The target is a DUF211 domain-containing protein from Thermoprotei, or possibly one domain of it: MIKRLVLDVLIPIKGPSIVDIAENLSRVKGVNAVNITVKEVDVETQNIIVVIEGENIDFGETRVLIEELGGVIHSVDQVVAGKKIVEVPREIYEEL

The starting binder is a 124-residue nanobody, numbered sequentially along its chain: QVQLQESGGGLVQAGGSLKLSCTASGLTSPVIYMGWFRQIARKKREFVASIRVVLGDTNYLDSVKGRFIISRDDAKNTLYLQMNSLKPEDTAVYYCAAMVLRGDPGDTDSYDYWGQGTQVTVSS

Predicted starting complex, target first:
């Protein structure tokens, strides 16, 4: 059961906004919260970090919806699954 | 301004066929689903068929499965409903709908834009 996804996503500047993307993702079954933060902006694209938390998140639908909204998932940077959230220990986090 | 315009309705004898069309204009957001709904007099709008626009997945009301075919022409931005083996109980106003904010494709409340409807009348 997936509780958190952290995705590195590329979106075009001339497309649906991060507001539209966040609102759509928040409606996916199992999603309780969405945070989208812009990491970098280029001439034609922007790189965003998408954090999704919830209960039994459907990764397949999440990926499809991001793609339908014009995004490309560059990487899945974090996945938290199971009965509870386990955070990354400080020692490992600083090594990253 | 978003506009959905249905066409192709009319009077047909039981056992006959009709093809409904719906053209969409003014959409500025990606469309997740498109669907057909129908309303028999004084009843709630009833789901008929939906298509997931990018994936092409379709769903149908059980009573129309095998008789109705939803399809879409991306180049023309046009949604179709081929209705075969029509029955008098298919008589209704048929509505085209578009979903831009993800929801349940079978739920009227999930669709953000609606056409004005086209009457289909099936005589015995």
């Amino acid at each position: 059961m997936i509780k958190r996804l952290v995705l590195d996503v590329l979106i075009p500047i001339k497309g649906p906004s991060i507001v539209d993307i966040a609102e759509n993702l928040s409606r996916v079954k199992g999603v309780n919260a969405v945070n989208i933060t812009v990491k970098e902006v280029d001439v034609e694209t922007q790189n965003i970090i998408v954090v999704i938390e919830g209960e039994n998140i459907d990764f397949g639908e999440t990926r499809v919806l991001i793609e339908e909204l014009g995004g490309v998932i560059h990487s899945v940077d974090q996945v938290v699954a199971g009965k509870k959230i386990v955070e990354v220990p400080r020692e490992i986090y600083e090594e990253l | 301004q978003v506009q959905l315009q249905e066409s192709g309705g009319g009077l047909v004898q039981a056992g006959g066929s009709l093809k409904l069309s719906c053209t969409a204009s003014g959409l500025t957001s990606p469309v997740i689903y498109m669907g057909w709904f129908r309303q028999i007099a004084r009843k709630k709008r009833e789901f008929v068929a939906s298509i997931r626009v990018v994936l092409g997945d379709t769903n149908y009301l059980d009573s129309v499965k095998g008789r109705f075919i939803i399809s879409r022409d991306d180049a023309k931005n046009t949604l179709y409903l081929q209705m075969n083996s029509l029955k008098p109980e298919d008589t209704a106003v048929y509505y085209c709908a578009a979903m831009v904010l993800r929801g349940d494709p079978g739920d009227t409340d999930s669709y953000d834009y609606w056409g004005q409807g086209t009457q289909v009348t099936v005589s015995s």

The site is mostly helical. Target residues D20, E23, N24 and R27 form one stretch and E61, V64, L65, E68 and L69 another, with P16 and V28 in loops. Acidic side chains thus surround several nonpolar ones.

All three binding loops of the nanobody reach this surface. In CDR1, P30 rests on target P16 and L69, and I32 on L65 and E68. In CDR2, R52 forms salt bridges with target E61 and E68, V54 lies against E68, and L55 meets V64. In CDR3, L101 lies along target E23 and R27, while R102 contacts N24, E61 and L65.

The structures here are computed, and every effect on binding is a prediction, not a measurement. Each mutant is compared with the current lead, initially the starting binder.

## V100E in CDR3

Is binding to the target preserved in the V100E mutant? No, it is predicted to fall. Binder V100 only grazes target N24, and with glutamate the complex has no dependable modelled arrangement. So light a contact explains little, though a negative charge may be unwelcome near this acidic site. Valine stays.

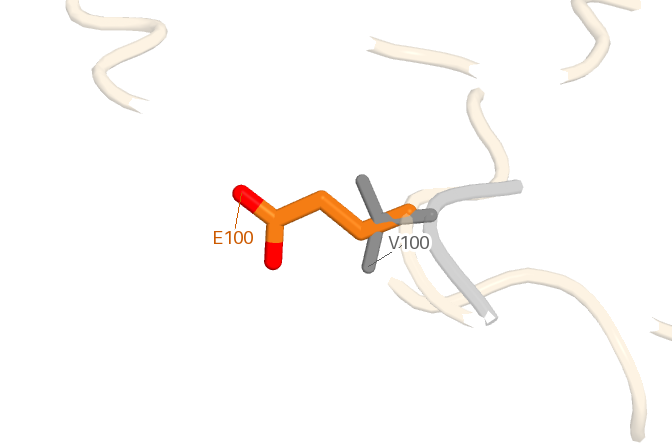
V100E is shown with the old side chain gray and the new one orange; target residues, blue in the close-ups, are too distant to appear here. The close-ups each come from a single predicted structure, whose polar contacts are dashed; the discussion ignores those that don't recur across predictions.

## L101E in CDR3

Is L101E better, worse or a tie? Worse, by prediction. Binder L101 lies along target E23 and R27, whose side chains have nonpolar stems beneath their charged tips. Glutamate could in principle pair with R27, but the mutant finds no reliable placement. Repulsion from E23 and the loss of nonpolar surface are plausible causes, and the edit is dropped.

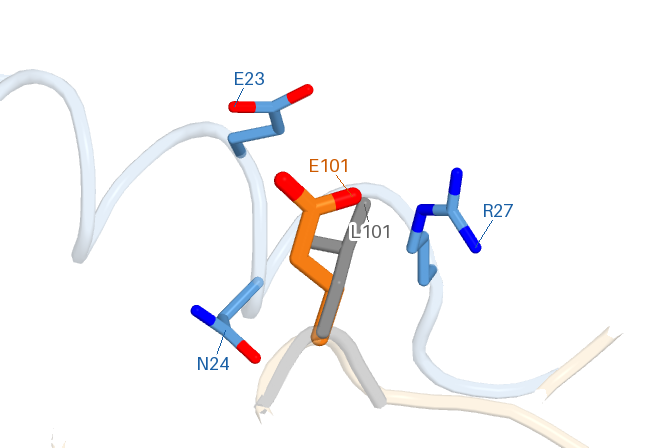
L101E is overlaid on the earlier design's pose, beside target E23, N24 and R27.

## S29L in CDR1

Briefly, what does S29L do to binding? It improves predicted binding. Binder S29 has no consistent partner on the target, whereas leucine reaches the ring of P16. Covering that nonpolar ring probably extends the interface at little cost. This mutant becomes the current lead.

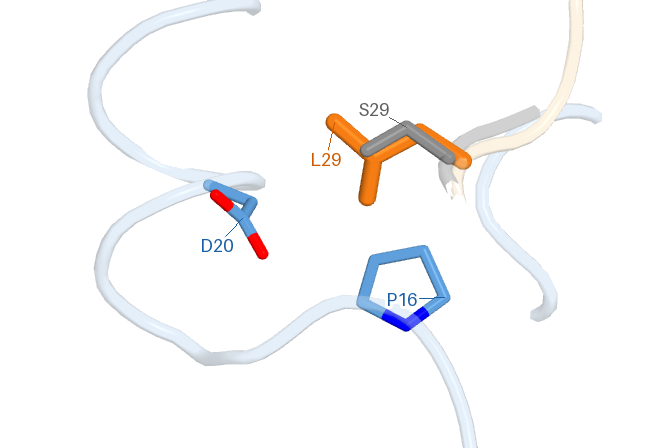
S29L is shown near target P16 and D20.

## L29F in CDR1

Would L29F be considered an affinity-maturing change? No, it sharply erodes predicted affinity. The binder's leucine sits against target P16, but with phenylalanine the binding arrangement becomes uncertain. Both residues are hydrophobic, so shape is the likelier issue: a broad, rigid ring may not fit where a branched chain does. The lead keeps L29.

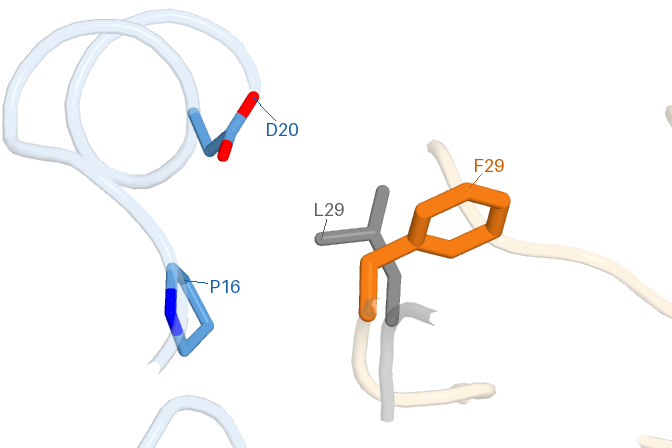
L29F is shown with target P16 and D20.

## L101F in CDR3

Would L101F leave the binder holding the target any differently from the current lead? No, predicted binding is essentially the same. Binder L101 here touches target E23, N24 and R27, and phenylalanine retains E23 and R27. The position seems to have room for a ring, which may cover those side chains about as well as leucine. The edit is not carried forward.

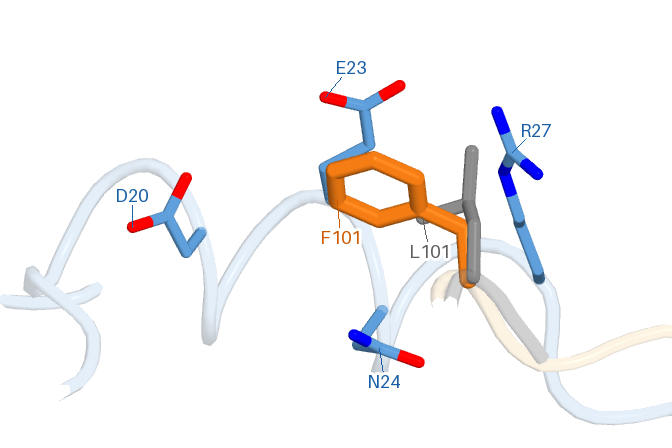
L101F is shown among target D20, E23, N24 and R27.

## L55F in CDR2

Is there any binding penalty from L55F? Yes, a large predicted one. Binder L55 makes a simple hydrophobic contact with target V64, and the phenylalanine mutant cannot be placed with confidence. The larger ring may crowd the helix and disturb the neighboring CDR2 contacts. Leucine remains.

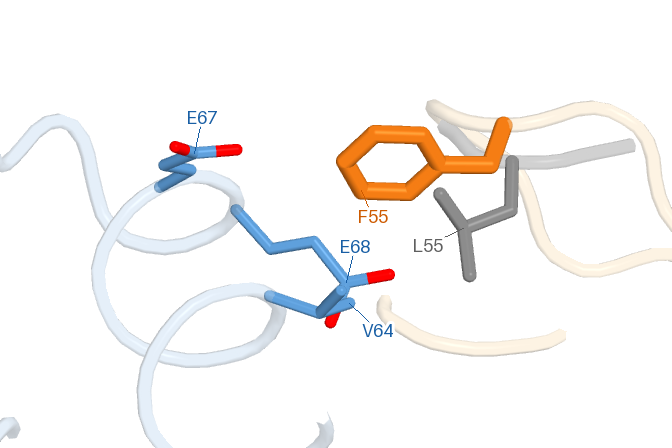
L55F is shown beside target V64, E67 and E68.

## P30Q in CDR1

Does binding survive in the P30Q mutant? It is predicted to drop steeply. In the current lead, binder P30 nestles against target P16 and E68; with glutamine, no trustworthy complex emerges. Proline supplies a compact nonpolar surface and restricts the backbone, and a flexible polar residue probably sacrifices both benefits. The lead is unchanged.

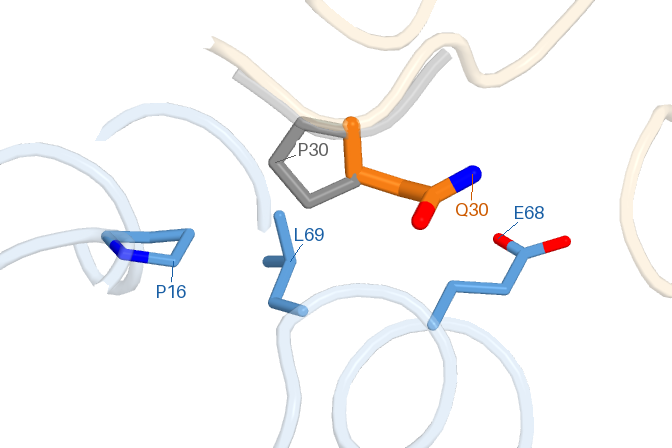
P30Q is shown with target P16, E68 and L69.

## V54H in CDR2

Does V54H come out better, worse or tied? Better, in the prediction. Binder V54 leans on target E68, and histidine does the same, so the contacts do not explain the gain. A polar ring may suit the surroundings of a glutamate better than valine does, but no new hydrogen bond or salt bridge appears. The current lead is now S29L/V54H.

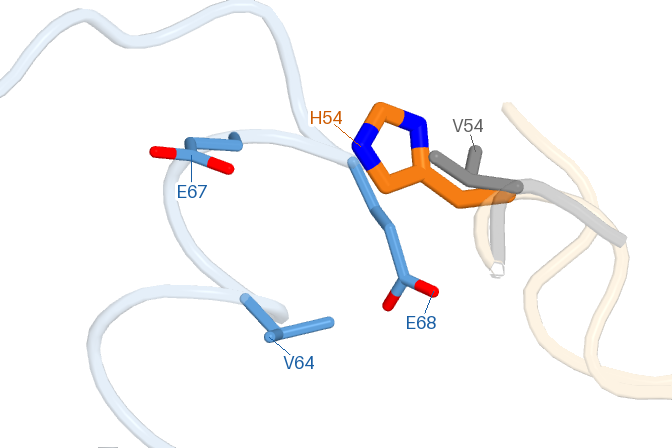
V54H is shown next to target V64, E67 and E68.

## L101N in CDR3

In short, how does L101N affect binding? It severely impairs predicted binding. Binder L101 lies against target E23 and R27, whereas asparagine only brushes N24 and R27. Other contacts disappear too: binder L29 leaves target D20, I32 leaves E68, and V100 loses a backbone hydrogen bond to N24 that the lead has by now. A short polar side chain seems unable to support CDR3 as leucine or phenylalanine can. The edit is discarded.

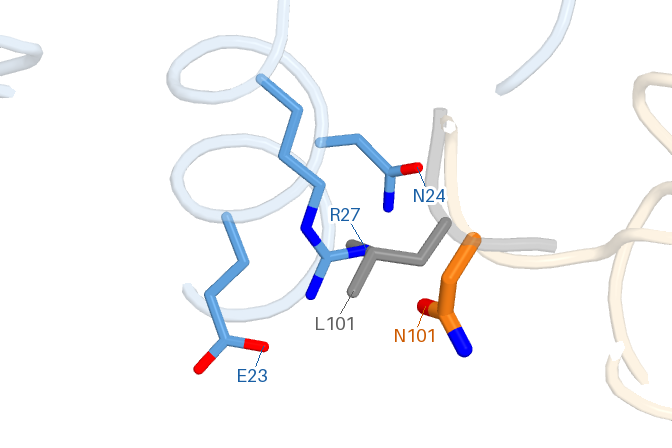
L101N is shown with target E23, N24 and R27.

## R52D in CDR2

Would R52D count as maturing affinity? No, computed affinity falls heavily. Binder R52 forms salt bridges with target E61 and E68 and also rests against E68. Aspartate is much shorter and has the same charge as those glutamates, which probably explains why the mutant has no convincing bound position. Arginine stays.

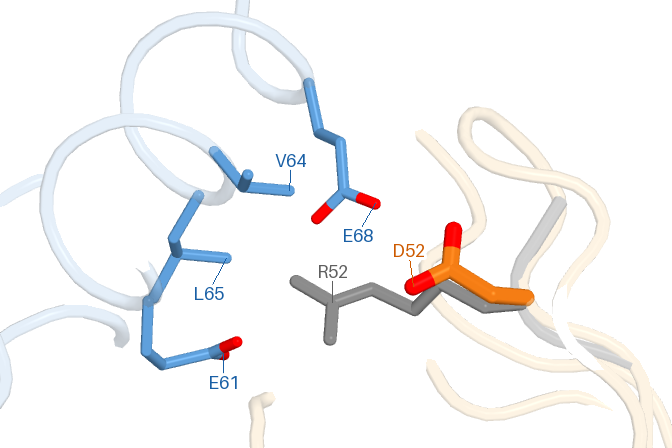
R52D is superimposed on the earlier design's pose, with target E61, V64, L65 and E68.

## P30E in CDR1

Would the P30E mutant bind any differently from the current lead? Yes, far more weakly, according to the prediction. Binder P30 sits against target P16, and glutamate leaves the complex poorly defined. Its charge near target E68 may hurt, but neutral glutamine also fares badly, so losing proline is the simpler shared explanation. P30 is retained.

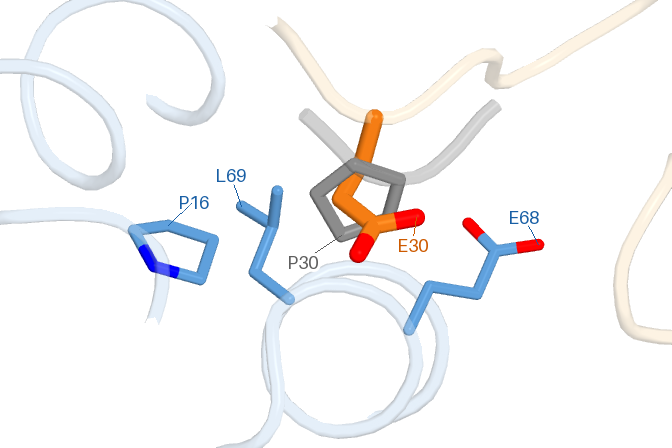
P30E is shown near target P16, E68 and L69.

## R52K in CDR2

Does R52K carry a binding penalty? Yes, and it is predicted to be severe. Lysine preserves the positive charge that binder R52 offers to target E61 and E68, yet the mutant has no reliable docking arrangement. Charge alone appears insufficient. Arginine's longer reach and broad guanidinium group probably let it span the glutamates in a way lysine cannot, and the lead keeps it.

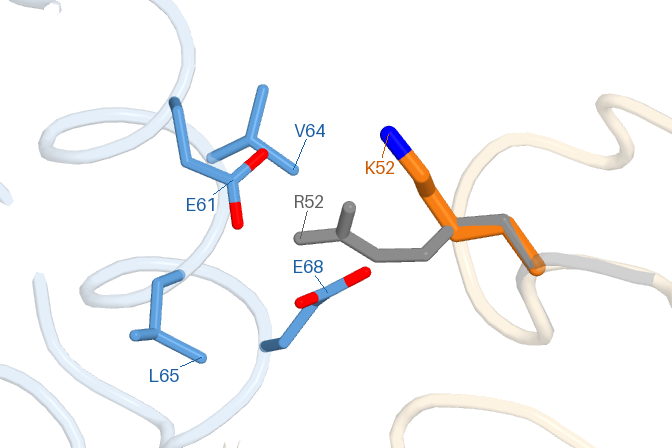
R52K is laid over the earlier design's pose, alongside target E61, V64, L65 and E68.

## V100A in CDR3

Is binding maintained in the V100A mutant? No, it is predicted to be greatly reduced. Binder V100 hydrogen-bonds to target N24 through its backbone, while alanine makes only glancing contact. Alanine has the same backbone atoms, so the effect is presumably indirect. Valine's branched side chain may hold CDR3 in shape, which would also fit the decline with glutamate. V100 stays.

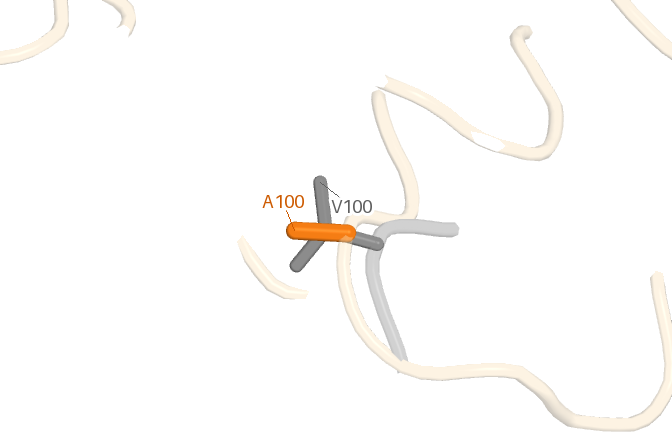
V100A is shown with no target residue near enough to be drawn.

## R102I in CDR3

Is R102I a gain, a loss or a tie? A predicted gain. Binder R102 has a backbone hydrogen bond to target N24, a salt bridge with E61 and contact with L65. Isoleucine gives up the salt bridge, keeps the N24 bond and the L65 contact, and adds R27 and V28. Binder P30 also settles against target L69. Filling the nonpolar patch at V28 and L65 appears to be worth more than this ion pair. The current lead becomes S29L/V54H/R102I.

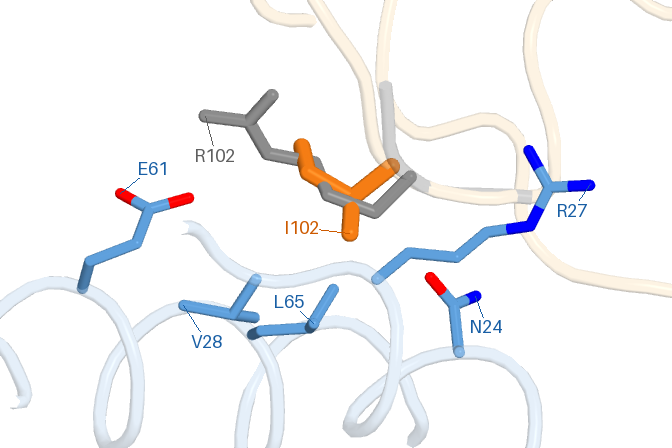
R102I is shown among target N24, R27, V28, E61 and L65.

## L101K in CDR3

What, briefly, is the effect of L101K on binding? Essentially none is predicted. Binder L101 touches target E23, N24 and R27; lysine still lies along E23 and R27 and adds a salt bridge with E23. Binder I102 gains side-by-side contact with target N24 and a backbone hydrogen bond to R27, while P30 loses L69. Lysine's long carbon chain probably substitutes for leucine, with the other changes roughly balancing. The lead keeps L101.

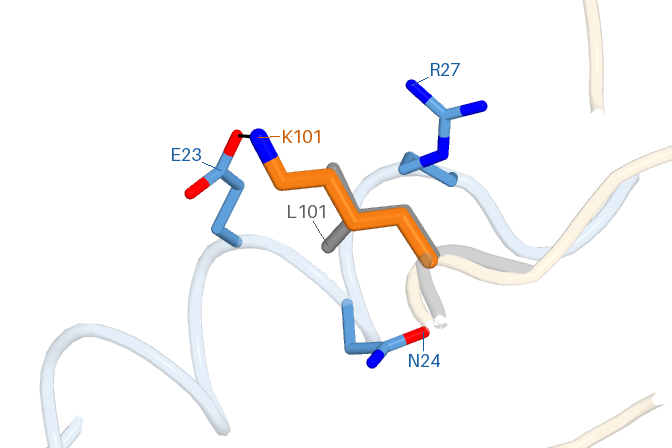
L101K is shown beside target E23, N24 and R27.

## P30F in CDR1

Is P30F an affinity-maturing edit? No, it erodes modelled affinity substantially. Phenylalanine touches target P16 and L69, just as binder P30 does, but its neighbors suffer: binder L29 loses P16 and D20, and I32 loses L65. The bulky replacement seems to displace CDR1. Together with the glutamine and glutamate results, this suggests that proline's shape matters beyond its hydrophobicity. The edit is not adopted.

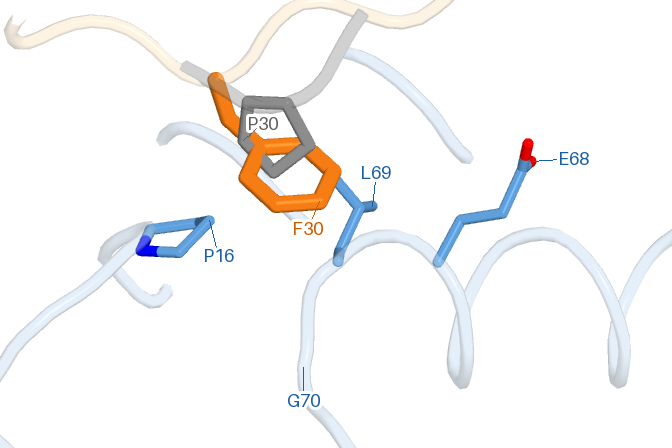
P30F is shown with target P16, E68, L69 and G70.

## I102P in CDR3

Would I102P change how the binder holds the target, compared with the current lead? Yes, the predicted hold is far weaker. Binder I102 fits against target R27, V28 and L65 and hydrogen-bonds to N24 through its backbone. With proline, no credible binding arrangement is found. Proline lacks a backbone NH and constrains the loop, so it may disrupt both that bond and the nonpolar fit. Isoleucine remains.

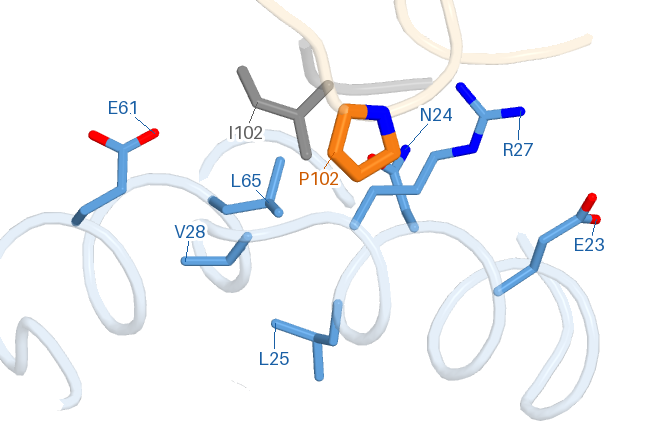
I102P is overlaid on the earlier design's pose, with target E23, N24, L25, R27, V28, E61 and L65.

## R52Y in CDR2

Is there any cost to binding from R52Y? Yes, a heavy predicted cost. Tyrosine is large and can donate a hydrogen bond, but it cannot reproduce the salt bridges from binder R52 to target E61 and E68, and the mutant's placement is uncertain. As with aspartate and lysine, the likely deficit is arginine's combination of charge, reach and shape. R52 stays.

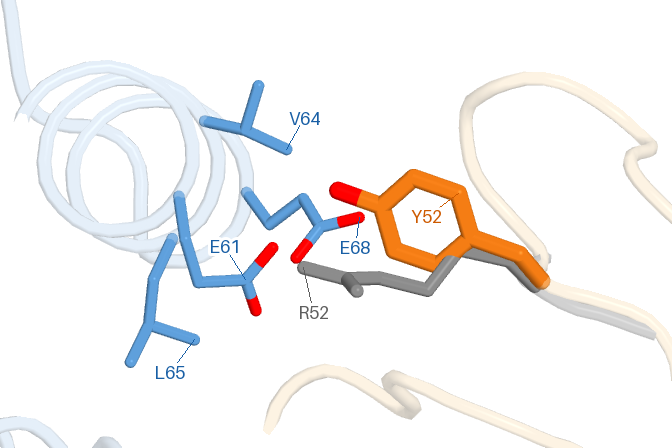
R52Y is superimposed on the earlier design's pose, near target E61, V64, L65 and E68.

## The resulting design

The best design overall carries S29L/V54H/R102I. It has a confidently modelled interface and is predicted to bind far better than the starting nanobody.

Its sequence is: QVQLQESGGGLVQAGGSLKLSCTASGLTLPVIYMGWFRQIARKKREFVASIRVHLGDTNYLDSVKGRFIISRDDAKNTLYLQMNSLKPEDTAVYYCAAMVLIGDPGDTDSYDYWGQGTQVTVSS

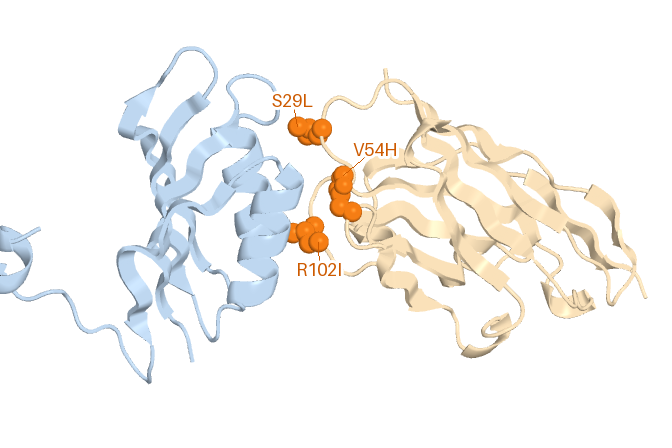
The whole final complex is shown with the target pale blue, the binder pale orange and the side chains that differ from the start as orange spheres.

## What this target wants from a binder

The predictions favor well-fitted nonpolar side chains around a central arginine. Binder R52 pairs with target E61 and E68, and no tested substitute serves, even lysine. Nearby, H54 is preferred to valine against E68, and L55 covers V64.

In CDR1, they favor leucine at 29 against target P16 and D20, and proline at 30 against P16 and L69. Binder I32 contacts L65 and E68, though no alternative is tested there.

In CDR3, they favor valine at 100 and isoleucine at 102, each with a backbone hydrogen bond to target N24, and with I102 reaching R27, V28 and L65. Position 101 is more tolerant: leucine, phenylalanine and lysine all offer enough nonpolar length to lie along E23 and R27.

The predictions argue against acidic residues at binder positions 30, 52, 100 and 101, phenylalanine at 29, 30 and 55, glutamine at 30, alanine at 100, asparagine at 101 and proline at 102. Although the site is acidic, positive charge is favored selectively: arginine is needed at 52, lysine brings no net gain at 101, and a hydrophobic fit outperforms arginine at 102.